Tuning a nanobody against a ribosomal protein L7/L12 C-terminal domain-containing protein

The target is a ribosomal protein L7/L12 C-terminal domain-containing protein: MSESAPSSPCPECGQPQTVTEQGLSLIARCGGCGWMVATTNPHHPIMDRTPYTLRVRAGDLPTASAVARLAVALGIGVKRARDLIAQDLPVAENVLALEAIRLHGVLAGAGLQVGITPPLRWPLERRD

The starting nanobody, numbered sequentially along its chain, is: EVQLVESGGGLVQAGGSLRLSCVASGIDVSRYYIAWYRQPPGNERDWVATIYGDTGELADSVKGRFTVSRDNAKNTLYLQMNSLEPEDTATYYCWDQSNNIWGQGTLVTVSS

Here is the predicted structure of the unmutated complex.
């Protein structure tokens, strides 16, 4: 459990509070009286409301392999996967940052070249 | 080895036009996502355009003035820049997102 240094006095008892990040929340907790409050973590990608679009291309994969990998990765039919790649159609539209990050991981992990528009503000895990 | 080489930059007066080229080797540009970026003097690189399907997606600051295209036979991307403004002054790069490879850049200077 991580802790952040600066804290205001507890509003109930005046004792120091600790502030920690826990996923989507910043949590302030009083060690003295047990008072606590949770608030939204402003540094989390969930705060990014940009609508993203994702597309895929085969890169160095044979086209049939890319089609099969896309079909498996998304649970869609081979004919639809073929059309998405051949026509460079969106595989996902109007998705928020967390879903775009997740989908990128799935699609790149399947060996596909992934395009995201607009460019994603958040770091992506890379496998070199 | 993947390489991207930009060309076509130069000095142009405001209101003028230039066409930039990005020649790729080591990859087939139709099978990868390659984007145009620019770096104004003293600033960070900004996204400009990417080709998707038969069309391009462009940054808001250049919509209506720039277009992006691809010639698969020449393995080349183009950025057509019209109605240039002094704020378009920058080094223009193409970037292969998947391999994290940048070209050397081509300088565009727009004088008033």
């Amino acid at each position: 459990m991580s802790e952040s240094a600066p804290s205001s006095p507890c509003p109930e008892c005046g004792q120091p509070q600790t502030v920690t990040e826990q996923g989507l929340s910043l949590i302030a907790r009083c060690g003295g009286c047990g008072w606590m409050v949770a608030t939204t973590n402003p540094h989390h990608p969930i705060m990014d409301r940009t609508p993203y679009t994702l597309r895929v291309r085969a890169g160095d994969l044979p086209t049939a392999s890319a089609v099969a990998r896309l079909a498996v990765a998304l649970g869609i039919g081979v004919k639809r996967a073929r059309d998405l790649i051949a026509q460079d159609l969106p595989v996902a539209e109007n998705v928020l940052a967390l879903e775009a990050i997740r989908l990128h991981g799935v699609l790149a992990g399947a060996g596909l070249q992934v395009g995201i528009t607009p460019p994603l503000r958040w770091p992506l895990e890379r496998r070199d | 080895e993947v390489q991207l080489v930009e060309s076509g930059g130069g000095l142009v007066q405001a209101g003028g036009s230039l066409r930039l080229s990005c020649v790729a080797s080591g990859i087939d540009v139709s099978r990868y996502y390659i984007a145009w970026y620019r770096q104004p003097p003293g600033n960070e690189r900004d996204w400009v355009a990417t080709i998707y399907g038969d069309t391009g997606e462009l940054a808001d600051s250049v919509k209506g003035r720039f277009t992006v295209s691809r010639d698969n036979a020449k393995n080349t991307l183009y950025l057509q820049m019209n109605s240039l403004e002094p704020e378009d002054t920058a080094t223009y790069y193409c970037w292969d997102q998947s391999n994290n490879i940048w070209g050397q850049g081509t300088l565009v200077t727009v004088s008033s």

All structures and binding changes here are computed predictions, not measurements.

Q: In the binder's CDR1 loop, Arg31 hydrogen-bonds to target Gly59 and Leu61, and Tyr32 to target Arg57 and Asp60. Does changing arginine 31 to phenylalanine and tyrosine 32 to threonine improve the fit?

A: No, predicted binding worsens sharply, and no reliable pose emerges. Lost hydrogen bonds to the target loop may be responsible.

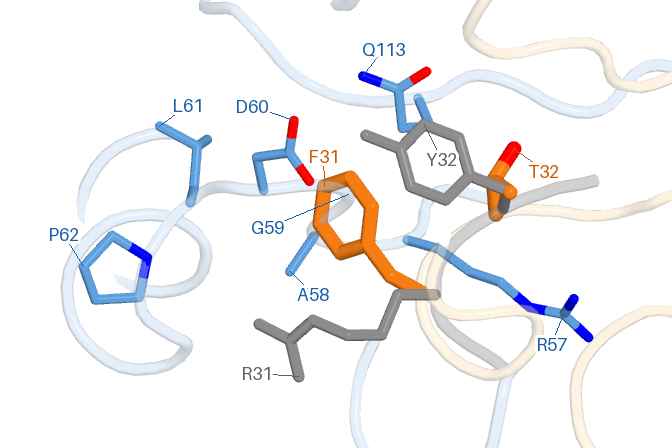
Arginine 31 to phenylalanine and tyrosine 32 to threonine, overlaid on the earlier pose, with old side chains gray, new ones orange and target residues, including Gly59 and Asp60, blue. Throughout, dashed lines are the polar contacts of just the one model drawn; some don't hold up in repeat predictions, and the text doesn't count them.

Q: Binder Val29 grazes target Arg57, Tyr32 rests against target Gly59 and Gln113, and Tyr52 in CDR2 hydrogen-bonds to target Ile116 and Thr117. Do valine 29 to alanine, tyrosine 32 to leucine and tyrosine 52 to phenylalanine make a weaker or stronger partner?

A: Much weaker, the prediction suggests, with no dependable placement. Two hydroxyls disappear, but their role is not isolated.

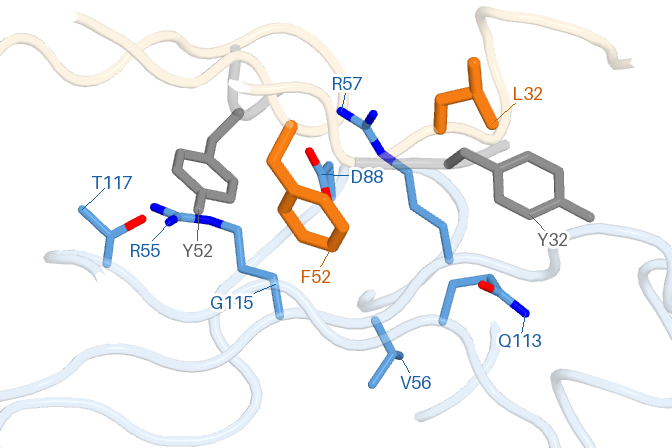
Tyrosine 52 to phenylalanine and tyrosine 32 to leucine, overlaid near target Arg55, Gln113 and Thr117.

Q: Binder Tyr33 covers two target strands, Arg55 to Arg57 and Gln113 to Gly115, while Ile51's backbone bonds to target Arg57. Might tyrosine 33 to aspartate, isoleucine 51 to leucine and tyrosine 52 to isoleucine weaken the binder?

A: Yes, it is predicted to be far weaker, its pose uncertain. A small charged group probably substitutes poorly for a ring lying across strands.

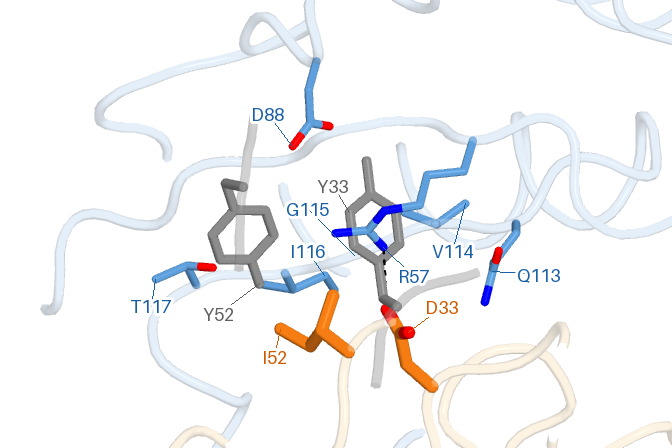
Tyrosine 33 to aspartate and tyrosine 52 to isoleucine, near target Arg57, Gly115 and Thr117.

Q: Binder Tyr32 contacts target Asp60, and Gly53's backbone bonds to target Asp88. Do tyrosine 32 to methionine and glycine 53 to methionine improve complementarity?

A: No, modelled binding falls steeply, leaving no trustworthy structure. Lost polar contacts or added bulk could each contribute.

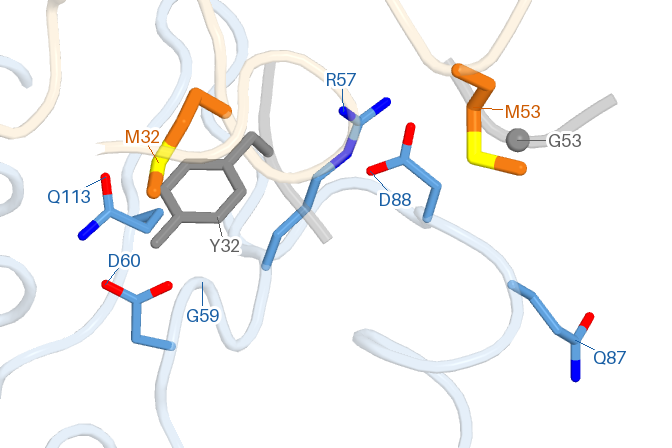
Tyrosine 32 to methionine and glycine 53 to methionine, near target Asp60 and Asp88.

Q: Binder Arg31, Tyr32 and Tyr33 span the target's Gly59 loop and adjoining strands. Is a variant with arginine 31 to lysine, tyrosine 32 to glutamine and tyrosine 33 to arginine weaker or stronger?

A: Far weaker in the prediction, with no settled pose. One possible cause is the new positive charge beside target Arg55 and Arg57.

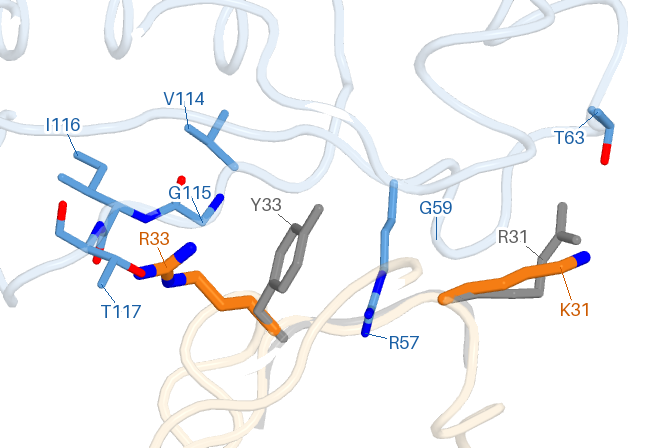
Tyrosine 33 to arginine and arginine 31 to lysine, overlaid near target Arg57, Gly59 and Val114.

Q: In CDR3, binder Ser98 hydrogen-bonds to target Gln113. Would serine 98 to tyrosine make a weaker binder?

A: Yes, predicted binding is weaker. The ring lies against target Gln113 and Arg127 and bonds to the latter, but binder Tyr52 loses its bond to target Ile116. The new contacts apparently do not repay those lost.

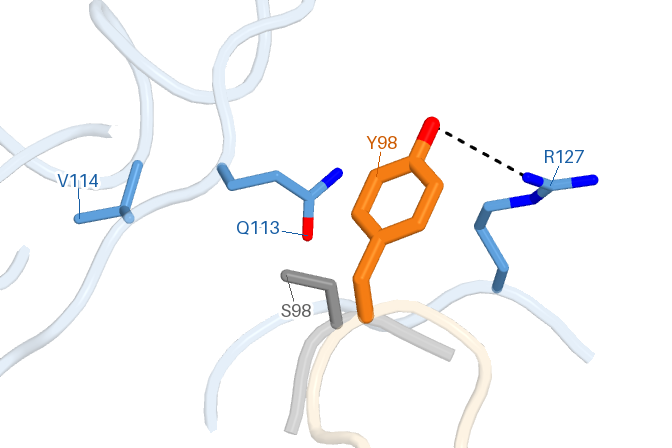
Serine 98 to tyrosine, near target Gln113 and Arg127.

Q: Binder Tyr32 reaches target Asp60, and Tyr33 hydrogen-bonds to target Val56 and Asp88. Do tyrosine 32 to methionine and tyrosine 33 to glutamate improve the interface?

A: No, computed binding is much worse and the pose unreliable. Even with target arginines nearby, an acid seems unable to offset losing both rings.

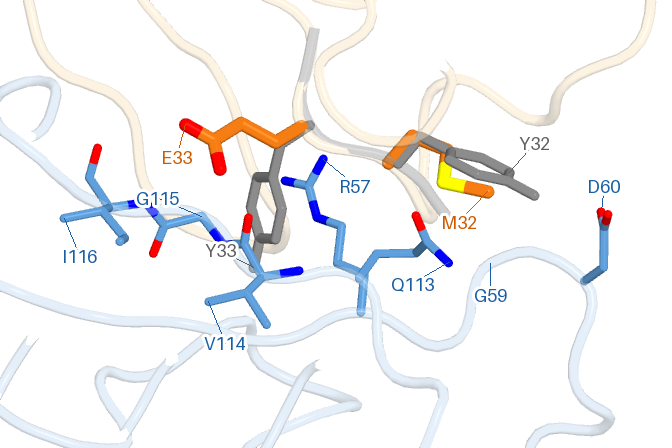
Tyrosine 33 to glutamate and tyrosine 32 to methionine, overlaid near target Arg57, Asp60 and Gln113.

Q: Binder Arg31 holds the backbone of target Gly59 and Leu61. Does arginine 31 to tryptophan alone give a weaker or stronger partner?

A: A much weaker one is predicted, with no credible placement. This loop likely suits a flexible hydrogen-bond donor better than a bulky ring.

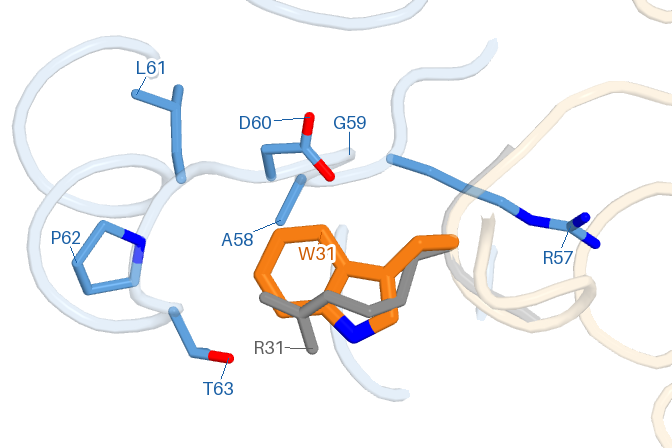
Arginine 31 to tryptophan, overlaid near target Gly59, Leu61 and Thr63.

Q: Binder Tyr33 covers the target strands, and Ile51 meets target Arg57 through its backbone. Might tyrosine 33 to phenylalanine with isoleucine 51 to tyrosine weaken binding?

A: No, it is predicted to be stronger, and this variant becomes the working design. Phe33 covers both strands without the hydroxyl's bonds, and Tyr51 keeps the backbone bond. The ring at 33 seems to matter more than its hydroxyl, though either substitution could supply the gain.

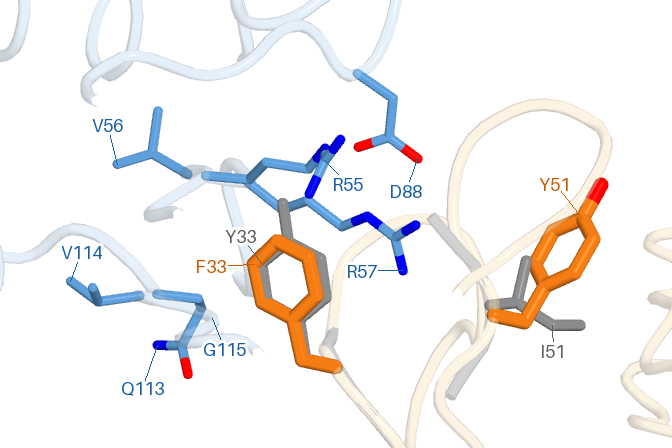
Tyrosine 33 to phenylalanine and isoleucine 51 to tyrosine, near target Val56, Arg57 and Asp88.

Q: Binder Tyr51 makes only that backbone bond to target Arg57. Does tyrosine 51 to valine improve the fit?

A: Yes, modelled binding improves, and Val51 is carried forward. Its own contact is unchanged, but binder Val29 gains a backbone bond to target Arg57, and framework Arg70 forms a salt bridge with target Asp88. The benefit may be indirect.

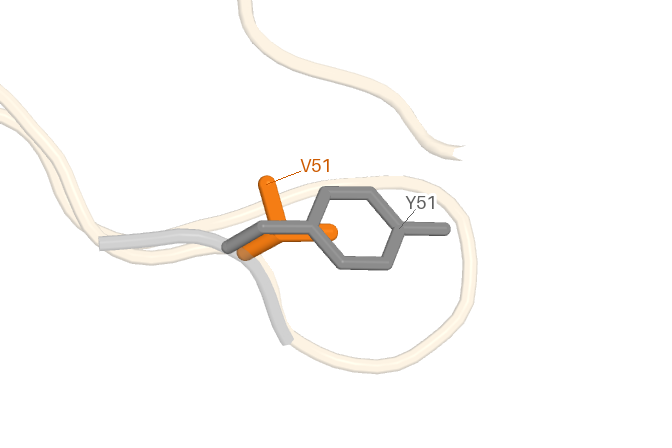
Tyrosine 51 to valine, with no target residue close enough to draw.

Q: Binder Tyr32 bonds to target Asp60, Val51 bonds to target Arg57, and Tyr52 touches target Arg55, Asp88 and Thr117. Do tyrosine 32 to histidine, valine 51 to tyrosine and tyrosine 52 to asparagine make a weaker or stronger partner?

A: Stronger, by prediction, and all three enter the working design. His32 still bonds to the Asp60 side chain but not its backbone, Asn52 touches only Arg55, and the recent Val29 and Arg70 gains vanish. These contacts do not explain the improvement.

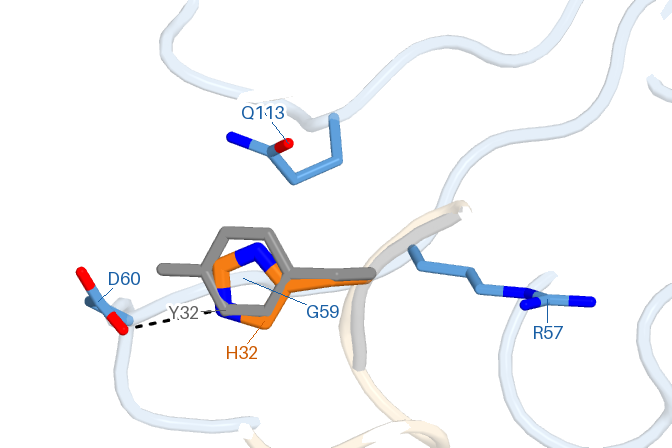
Tyrosine 32 to histidine, near target Gly59, Asp60 and Gln113.

Q: Binder Gly53 bonds through its backbone to target Asp88. Would glycine 53 to leucine weaken the binder?

A: Yes, weaker binding is expected. Leu53 keeps the bond and leans on target Gln87 and Asp88, but binder Glu57 stops packing against target Arg55. The added bulk may nudge CDR2.

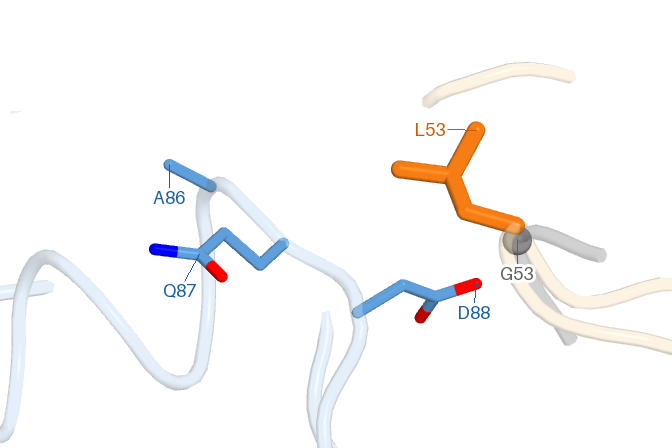
Glycine 53 to leucine, near target Gln87 and Asp88.

Q: Binder Arg31 holds target Gly59, Leu61 and Thr63, Phe33 covers the strands, and Asn52 touches target Arg55. Do arginine 31 to lysine, phenylalanine 33 to histidine and asparagine 52 to glutamine improve complementarity?

A: No, predicted binding drops greatly, without a convincing pose. Lysine offers fewer hydrogen bonds and histidine is more polar, so even these modest changes could disturb important contacts.

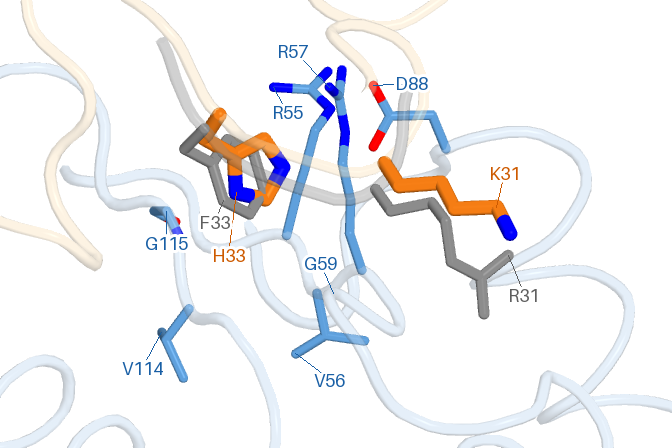
Phenylalanine 33 to histidine and arginine 31 to lysine, near target Val56, Arg57 and Gly59.

Q: Binder Asn52 sits against target Arg55. Is the asparagine 52 to aspartate variant weaker or stronger?

A: Apparently neither, as modelled, so Asn52 stays. Aspartate touches Arg55 without forming a salt bridge, and binder Arg70 regains its bridge to target Asp88 with no evident benefit.

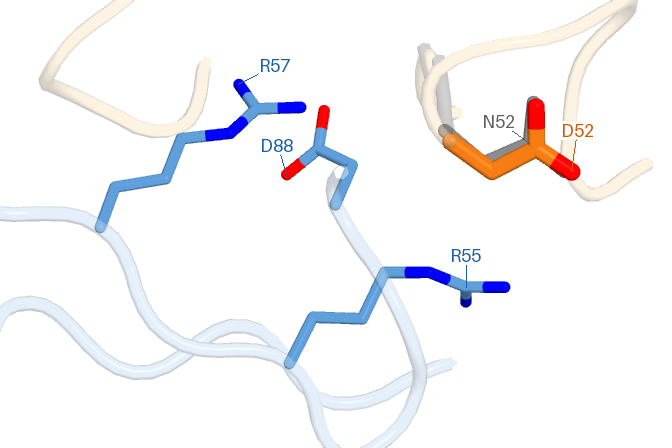
Asparagine 52 to aspartate, near target Arg55, Arg57 and Asp88.

Q: In CDR2, binder Glu57 forms a salt bridge with target Arg55 and touches target Thr117. Might glutamate 57 to threonine weaken binding?

A: Yes, the prediction is weaker. Only the Thr117 contact survives, suggesting that the long acidic side chain helps by pairing with Arg55.

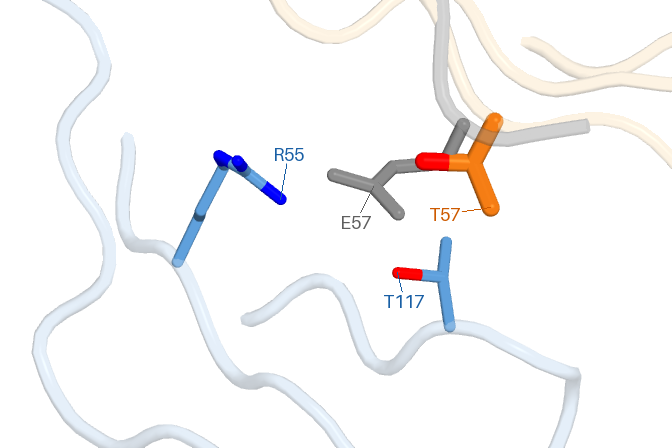
Glutamate 57 to threonine, near target Arg55 and Thr117.

Q: Binder Thr50 rests against target Thr117. Does threonine 50 to lysine improve the fit?

A: No, computed binding worsens greatly. The pose shifts, and Lys50 merely brushes target Ile116. Some contacts form elsewhere, but binder His32 and Tyr51 lose their bonds to target Asp60 and Arg57, respectively. A long charged side chain probably does not fit here.

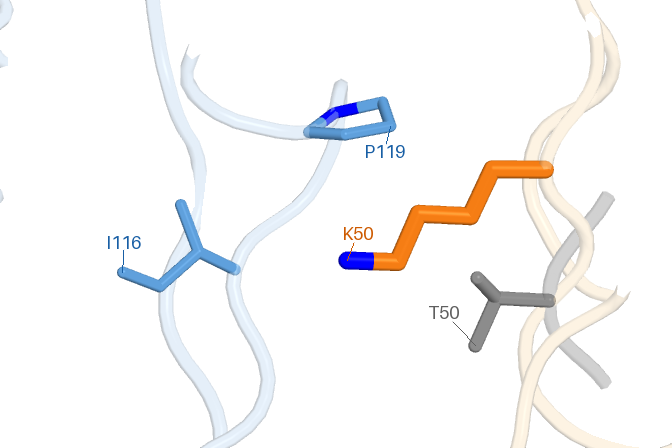
Threonine 50 to lysine near target Ile116 and Pro119, with the old binder overlaid on the new pose.

Q: Binder Tyr51 has its backbone bond to target Arg57. Does tyrosine 51 to phenylalanine give a weaker or stronger partner?

A: Neither, according to the prediction, and Tyr51 stays. The bond persists, so the hydroxyl appears dispensable.

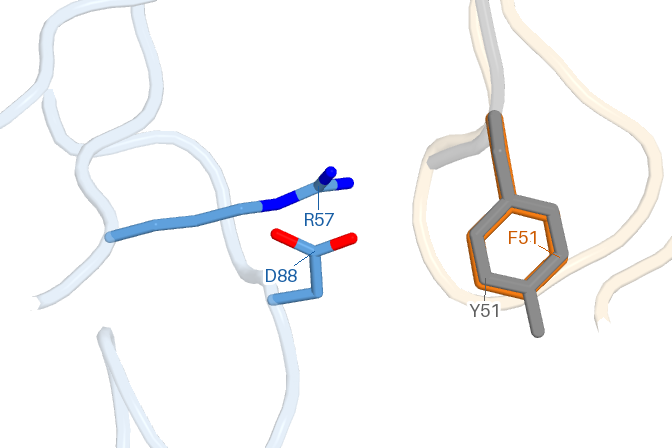
Tyrosine 51 to phenylalanine, near target Arg57 and Asp88.

Q: Binder His32 bonds to target Asp60, and Phe33 lies across the strands. Would histidine 32 to tyrosine with phenylalanine 33 to tyrosine make a weaker binder?

A: Yes, a far weaker one is predicted. The tyrosines recover their original hydrogen bonds, but binder Gly53 loses its bond to target Asp88, and binder Glu57 its packing against target Arg55. The larger side chains may unsettle CDR2, though neither is tested alone.

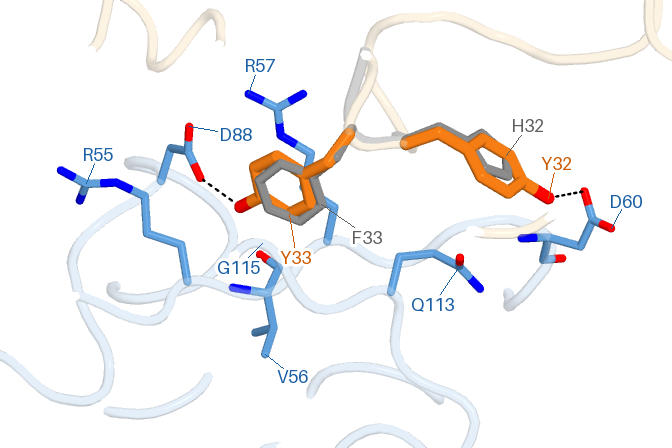
Phenylalanine 33 to tyrosine and histidine 32 to tyrosine, near target Val56, Asp60 and Asp88.

The best design overall carries tyrosine 32 to histidine, tyrosine 33 to phenylalanine, isoleucine 51 to tyrosine and tyrosine 52 to asparagine. It has a confidently modelled interface and is predicted to bind far better than the start.

Its sequence is: EVQLVESGGGLVQAGGSLRLSCVASGIDVSRHFIAWYRQPPGNERDWVATYNGDTGELADSVKGRFTVSRDNAKNTLYLQMNSLEPEDTATYYCWDQSNNIWGQGTLVTVSS

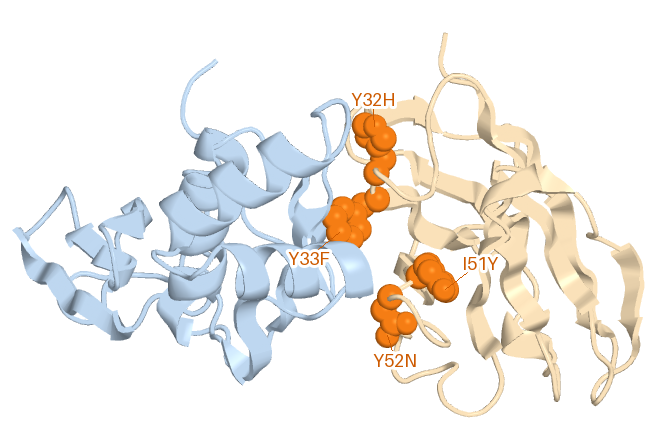
The final complex, with the target pale blue, the binder pale orange and side chains that differ from the start as orange spheres.

The predictions favor a binder anchored by CDR1: arginine at 31 to hydrogen-bond with the target's Gly59 loop, a polar ring at 32 to reach target Asp60, and a nonpolar ring at 33 across the two strands. In the final design, histidine and phenylalanine together do far better than two tyrosines, despite making fewer hydrogen bonds.

In CDR2, they favor a compact threonine at 50 against target Thr117, glycine at 53 beside target Asp88, and glutamate at 57 to pair with target Arg55. Position 51 contacts the target through its backbone and accepts several side chains, with valine beating tyrosine in the one direct comparison. Position 52 takes asparagine or aspartate about equally well. The changes to avoid are a bulky ring at 31, lysine at 50, bulk at 53, loss of the acid at 57 and tyrosine at 98. Charge at 33 also looks unfavorable, though it appears only alongside other substitutions.